User: The target is ribosome-binding factor A from Christensenella, a protein that helps the small ribosomal subunit mature. What is the site like?

Target sequence: MATNRINRIDEEVKRALSEIIRNDVKDDRLSGMTTVTKVEITPDLKFGKVYVSVYGTEKEKRASIDALTHGASFIRMKLAGAVDLRRVPELAFVLDDSIEYSIKISKLIDDVNSKETK

Starting minibinder: ERKLKFGDLEATLKEEGNKIRFVLKIPKHGIRLEMILRIEGKKLKIKSVKIERKPKSKKDEEEVPDLFIINLALDHLRAFGFKGYDFEIEEN

Model: The site spans a helix rich in charged side chains, a loop and neighbouring strands. All structures and binding outcomes here are computer predictions rather than measurements. Each variant carries substitutions in the binder and is compared with the template, the best design so far.

User: What does L72M do in the binder's first helix?

Model: The starting design has no reliable placement on the target, so Leu72 has no assignable partners. The variant scores below it and also lacks a dependable pose, leaving no contacts to explain the drop.

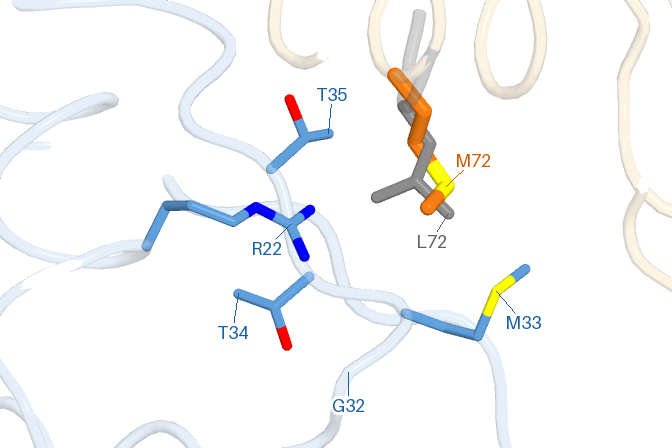
L72M near target Met33 and Thr35, with the old side chain gray, the new one orange and target residues blue. Throughout, dashed lines are the polar contacts of just the one model drawn; some don't hold up in repeat predictions, and the text doesn't count them.

User: And K54F?

Model: Binder Lys54 sits in a loop, its partners likewise unknown. Predicted affinity is essentially unchanged and the placement stays uncertain, so the starting design remains the template.

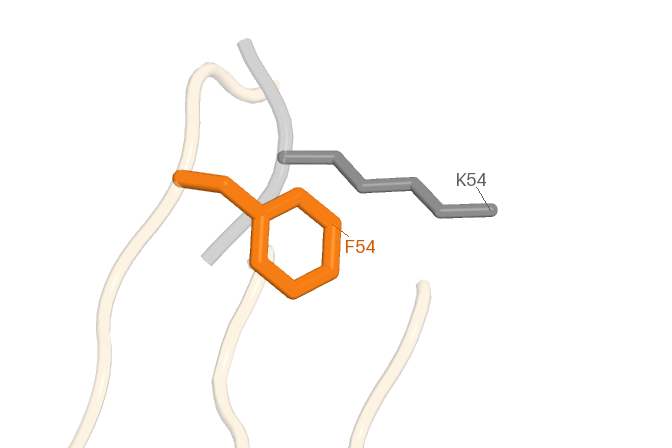
K54F, with no target residue close enough to draw.

User: What about G7K?

Model: Binder Gly7 is another loop residue without defined contacts. Predicted affinity increases greatly, and this variant becomes the template. The binder now has a credible pose, with Lys7 hydrogen-bonding to the backbone of target Asp27 and Leu30 and resting against Leu30 and Gly32. Lysine probably anchors that loop by offering its amine to exposed carbonyls.

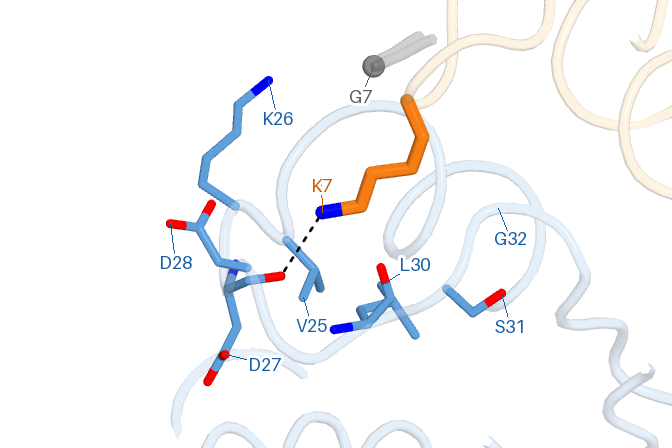
G7K beside target Asp27, Leu30 and Gly32.

User: How does D66L+K83R fare?

Model: Helical Asp66 touches target Ile109, while loop residue Lys83 hydrogen-bonds through its backbone to target Arg15. The pair comes out ahead and is carried forward. Leu66 only grazes Ile109, but Arg83 lies against target Arg15, Ala16 and Ala82, forms a salt bridge with Glu19 and bonds to the Ala82 backbone. Binder Lys7 loses its bond to Leu30. Arginine's broad charged group plausibly drives the gain, though neither substitution is tested alone.

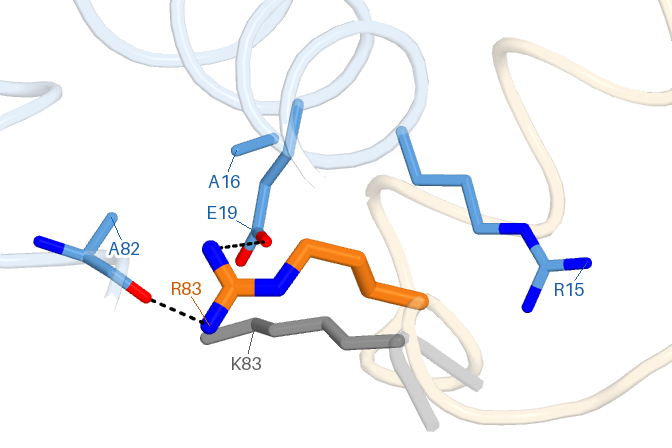
K83R among target Arg15, Ala16, Glu19 and Ala82.

User: What happens with F68Y+R83Y?

Model: Helical Phe68 nestles among target Met33, Thr35, Ser53, Val54 and Tyr55, and Arg83 holds the contacts just described. The variant scores level with the template and is not kept. Tyr68 retains only Val54 and Tyr55, and Tyr83 only Arg15. Binder Leu72 and Asp75 rearrange their contacts around target Thr35, which may offset those losses.

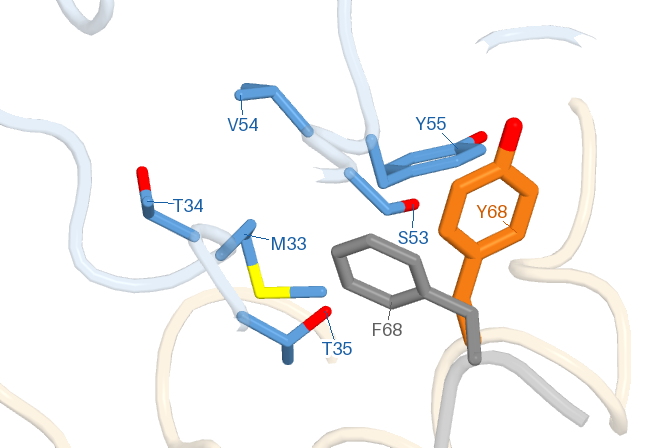
F68Y near target Met33, Val54 and Tyr55.

User: And L72M+D75Q?

Model: Leu72 now touches target Met33. On the same helix, Asp75 hydrogen-bonds to target Ser18 and Thr35 and pairs with the charge of Arg22. Predicted affinity decreases sharply, and the binder no longer settles into a trustworthy pose. Losing aspartate's charge is a likely cause, although the methionine could contribute.

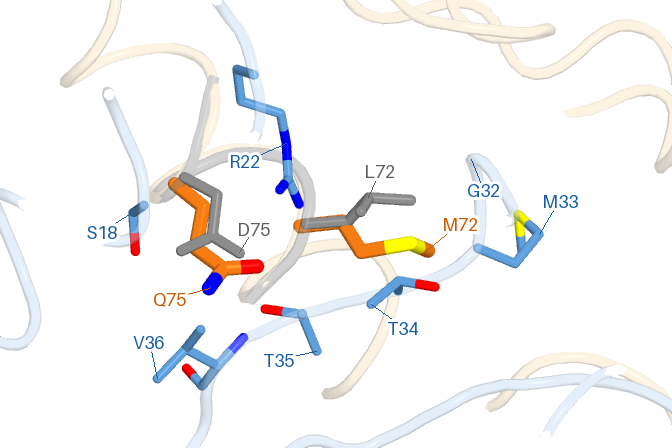
L72M+D75Q laid onto the template's pose, near target Ser18, Arg22, Met33 and Thr35.

User: What does F6H+R78Y do?

Model: Phe6, on the binder's first strand, contacts target Ile21, Arg22, Leu30 and Gly32. Helical Arg78 sits against target Arg15, another positive charge. The combination is predicted to be helpful and joins the template. His6 hydrogen-bonds to Arg22, and Tyr78 leans on target Arg15 and Ser18. The new bond and relief from repulsion may together outweigh the lost salt bridges from binder Lys28 to target Glu60 and binder Asp75 to target Arg22.

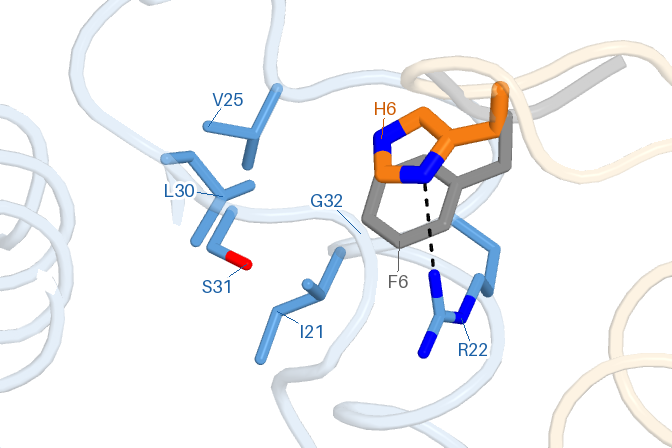
F6H beside target Ile21, Arg22 and Val25.

User: How about H76F?

Model: Helical His76 lies against target Arg22. The variant scores above the template and replaces it. Phe76 keeps the same partner, while binder Asp75 regains its salt bridge to Arg22 and Lys7 bonds to the backbone of target Lys26. Binder Leu66 and Ala79 lose some contact. The phenyl ring may help hold the arginine where Asp75 can reach it.

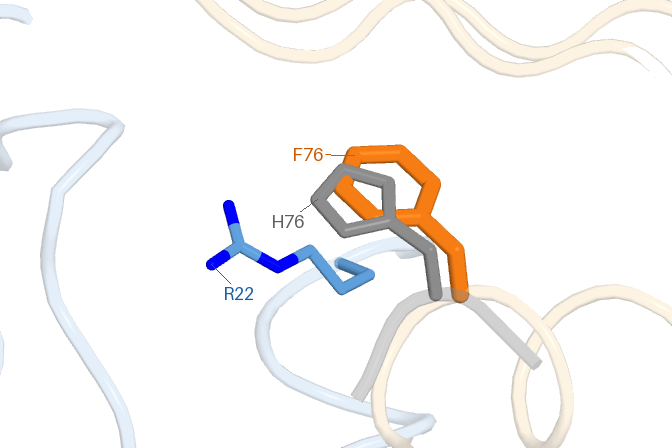
H76F next to target Arg22.

User: And N92Q?

Model: Asn92, at the binder's end, has no lasting partner on the target. The substitution is predicted to be harmless but brings no gain, so it is left out. Glutamine finds no partner either, which probably explains the tie.

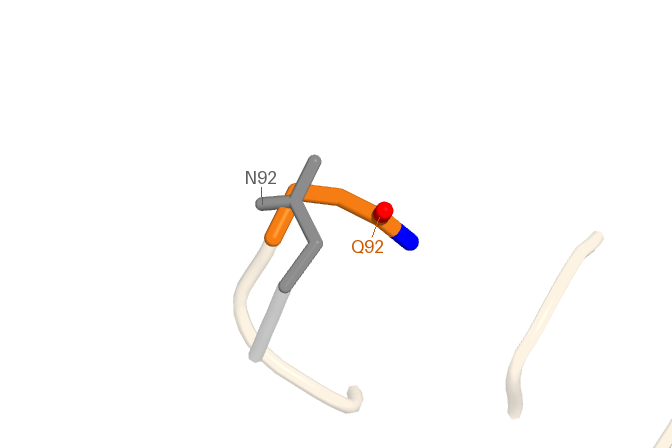
N92Q, with no target residue within drawing range.

User: What does L72M do on the current template?

Model: Leu72 still rests on target Met33. Predicted affinity holds steady, and leucine stays. Met72 makes the same contact, and binder Ile89 picks up target Lys104. Either hydrophobic side chain seems to fit here, although the same substitution sets the starting design back, so its effect depends on context.

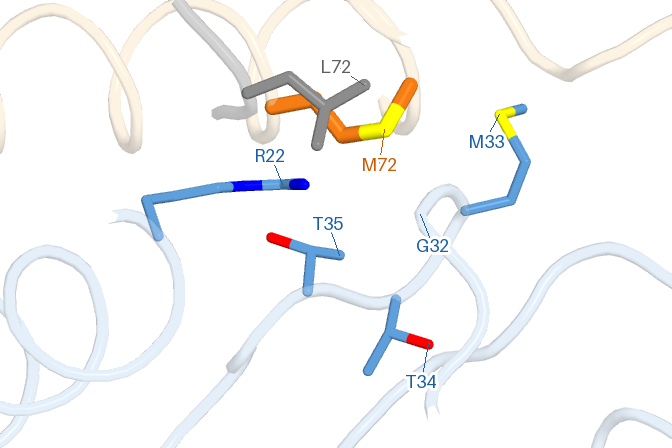
L72M beside target Gly32, Met33 and Thr35.

User: What about P55E+D75Q?

Model: Loop residue Pro55 makes no consistent contact, whereas Asp75 links target Ser18, Arg22 and Thr35. The variant comes out far behind, with no reliable pose to inspect. Since Pro55 is outside the interface, suspicion falls on D75Q, though replacing a proline could also disturb the binder.

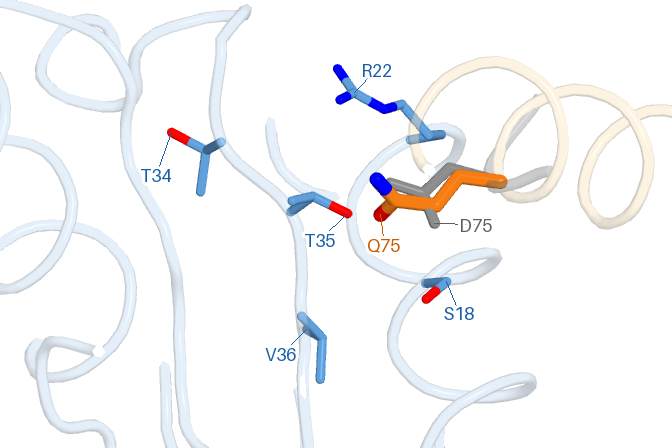
D75Q overlaid on the template's pose, near target Ser18, Arg22 and Thr35.

User: And N18D+D75Q?

Model: Binder Asn18 lies in a loop free of the target, and Asp75 has the same partners as before. This pair is predicted to be very harmful. Binder Asp18 stays unengaged. Gln75 touches target Ser18 and Thr35 and bonds to the Val36 backbone, but lacks aspartate's original hydrogen bonds and salt bridge. Three steep drops sharing D75Q strongly suggest that the carboxylate matters, even though it is never changed alone.

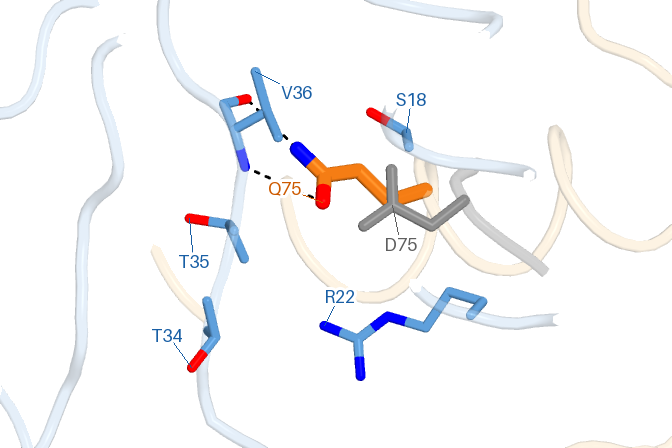
D75Q among target Ser18, Arg22, Thr35 and Val36.

User: How does L67E+L72M compare?

Model: Helical Leu67 has no regular partner, and Leu72 meets target Met33. The variant roughly ties with the template, which stands. Glu67 remains unengaged, Met72 keeps Met33, and binder Asn71 adds a bond to the target's Val36 backbone. The new charge is probably tolerated because it stays out of the interface.

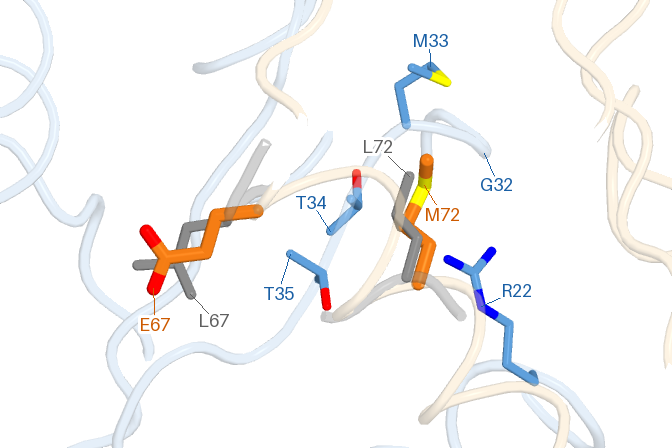
L67E+L72M, with target Met33 and Thr35 shown.

User: What happens with H6R+F68Y?

Model: His6 now hydrogen-bonds to target Arg22 and the backbone of Ile21 and Val25. Phe68 covers the target patch around Met33 and Tyr55. Predicted affinity decreases steeply. Arg6 bonds instead to target Asn23 and the Arg22 backbone, and approaches the like-charged Lys26. Tyr68 bonds to target Ser53 but leaves Met33 and Thr35. Binder Lys7 and Asp75 also lose hydrogen bonds. Because F68Y appears earlier in a neutral pair, the longer, positive Arg6 is the likelier cause.

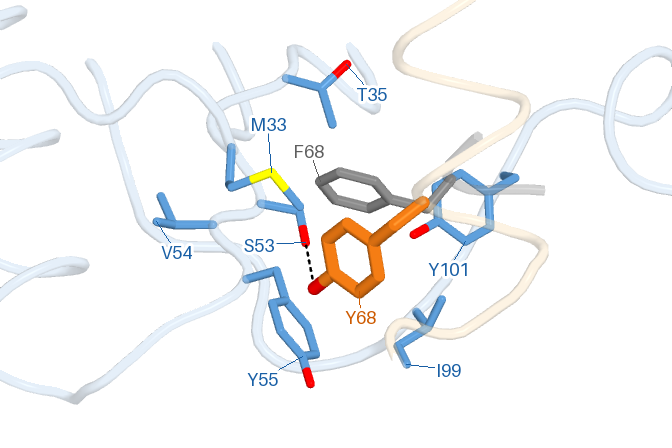
F68Y near target Met33, Thr35, Ser53 and Tyr55.

User: And E61K+A79D?

Model: Loop residue Glu61 has no persistent contact, while helical Ala79 just brushes target Glu19, Arg22 and Asn23. The variant scores far below the template. Lys61 finds no partner. Asp79 forms a salt bridge with Arg22 but sits near the negative Glu19, and binder His6 trades its hydrogen bonds for a bond to the Arg22 backbone. Repulsion and a disturbed neighbour probably cost more than the bridge returns.

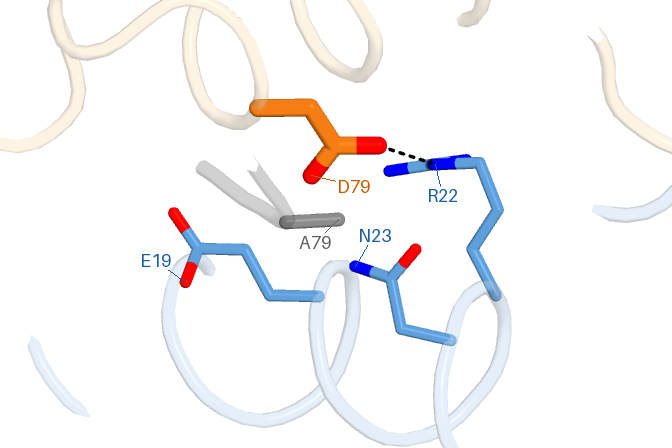
A79D beside target Glu19, Arg22 and Asn23.

User: What does N71Q do?

Model: Helical Asn71 touches target Thr35. The prediction hardly moves, so asparagine stays. Gln71 makes the same contact, suggesting room for either amide.

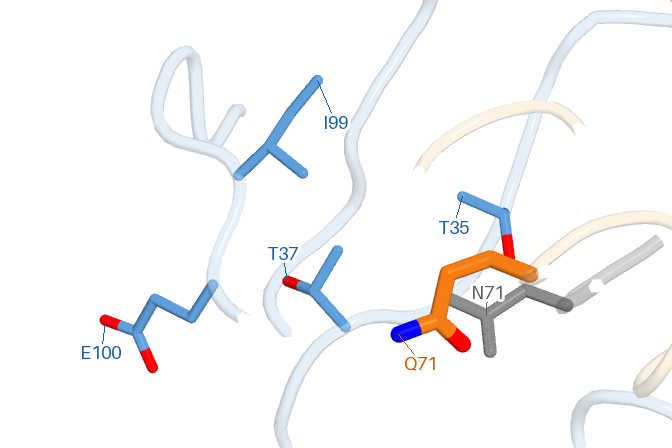
N71Q near target Thr35 and Thr37.

User: How about L72R?

Model: Leu72 supplies a hydrophobic contact with target Met33. The substitution is predicted to be severely harmful, and the binder's placement becomes uncertain. With methionine tolerated on this template, the likely problem is forcing a long, charged side chain into a nonpolar contact near target Arg22.

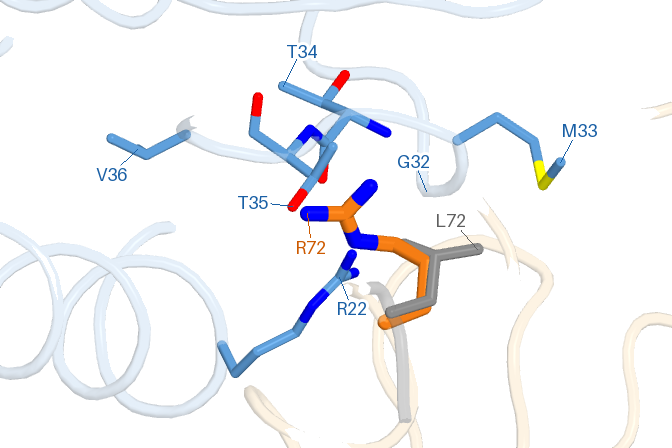
L72R laid onto the template's pose, near target Arg22 and Met33.

User: And K28R?

Model: In this template, loop residue Lys28 again forms a salt bridge with target Glu60. The variant comes out even and is not adopted. Arg28 preserves the bridge, and binder Asn71 gains contact with target Tyr101. Either positive side chain appears to serve.

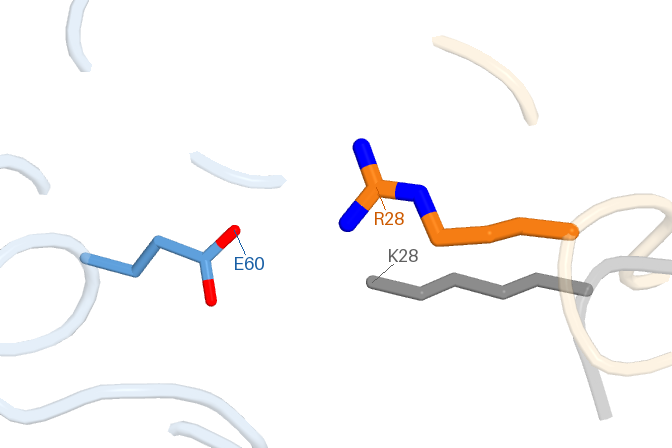
K28R beside target Glu60.

User: What about K7R+R83M?

Model: Lys7 bonds to the backbone of target Lys26 and Asp27, while Arg83 engages target Arg15, Ala16, Glu19 and Ala82. Predicted affinity decreases greatly. Arg7 shifts to a salt bridge with target Asp28 and a bond to the Leu30 backbone. Met83 still touches Arg15 and Glu19, but loses the salt bridge and the bond to Ala82. Either change could be responsible, though Arg83 is replaced without net loss in an earlier pair, which hints at a role for K7R.

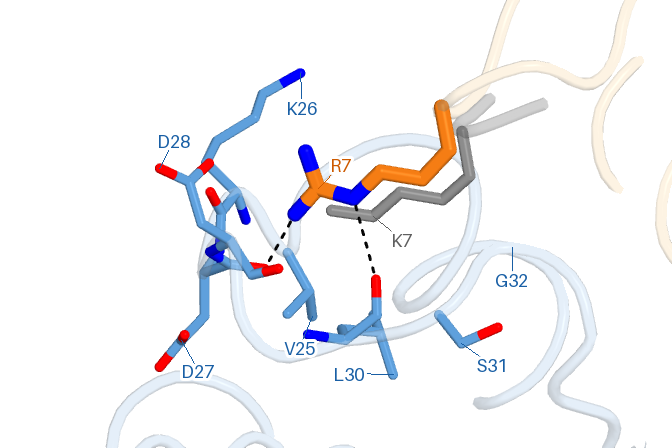
K7R near target Lys26, Asp27, Asp28 and Leu30.

User: Which design is best overall, and what does this target want?

Model: The best carries F6H+G7K+D66L+H76F+R78Y+K83R. Its predicted affinity is far above the start's, and its interface is confidently modelled.

Final sequence: ERKLKHKDLEATLKEEGNKIRFVLKIPKHGIRLEMILRIEGKKLKIKSVKIERKPKSKKDEEEVPLLFIINLALDFLYAFGFRGYDFEIEEN

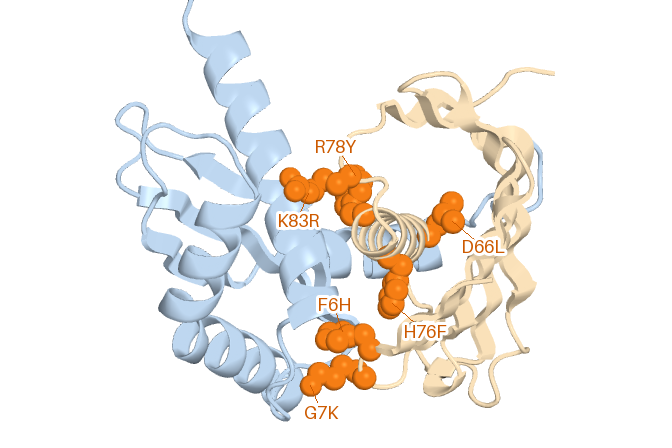
The final complex, with the target pale blue, the binder pale orange and side chains that differ from the start as orange spheres.

The predictions favor lysine at binder position 7, reaching the backbone of the target's loop; this is the clearest gain from a single substitution. They also favor aspartate at 75, tying together target Ser18, Arg22 and Thr35, and phenylalanine at 76 against Arg22.

Binder His6 bonds around that same arginine, while Tyr78 and Arg83 engage the target helix near Arg15, though the support for these three comes from paired substitutions. Hydrophobic binder residues Phe68 and Leu72 cover the target's strands around Met33. In the established interface, methionine at 72, glutamine at 71 and arginine at 28 are tolerated.

The predictions argue against arginine at binder position 72 and glutamine at 75. Less certainly, they disfavor arginine at 6 or 7 and aspartate at 79. A new salt bridge does not ensure a predicted gain, especially when existing hydrogen bonds are displaced or a like charge lies nearby.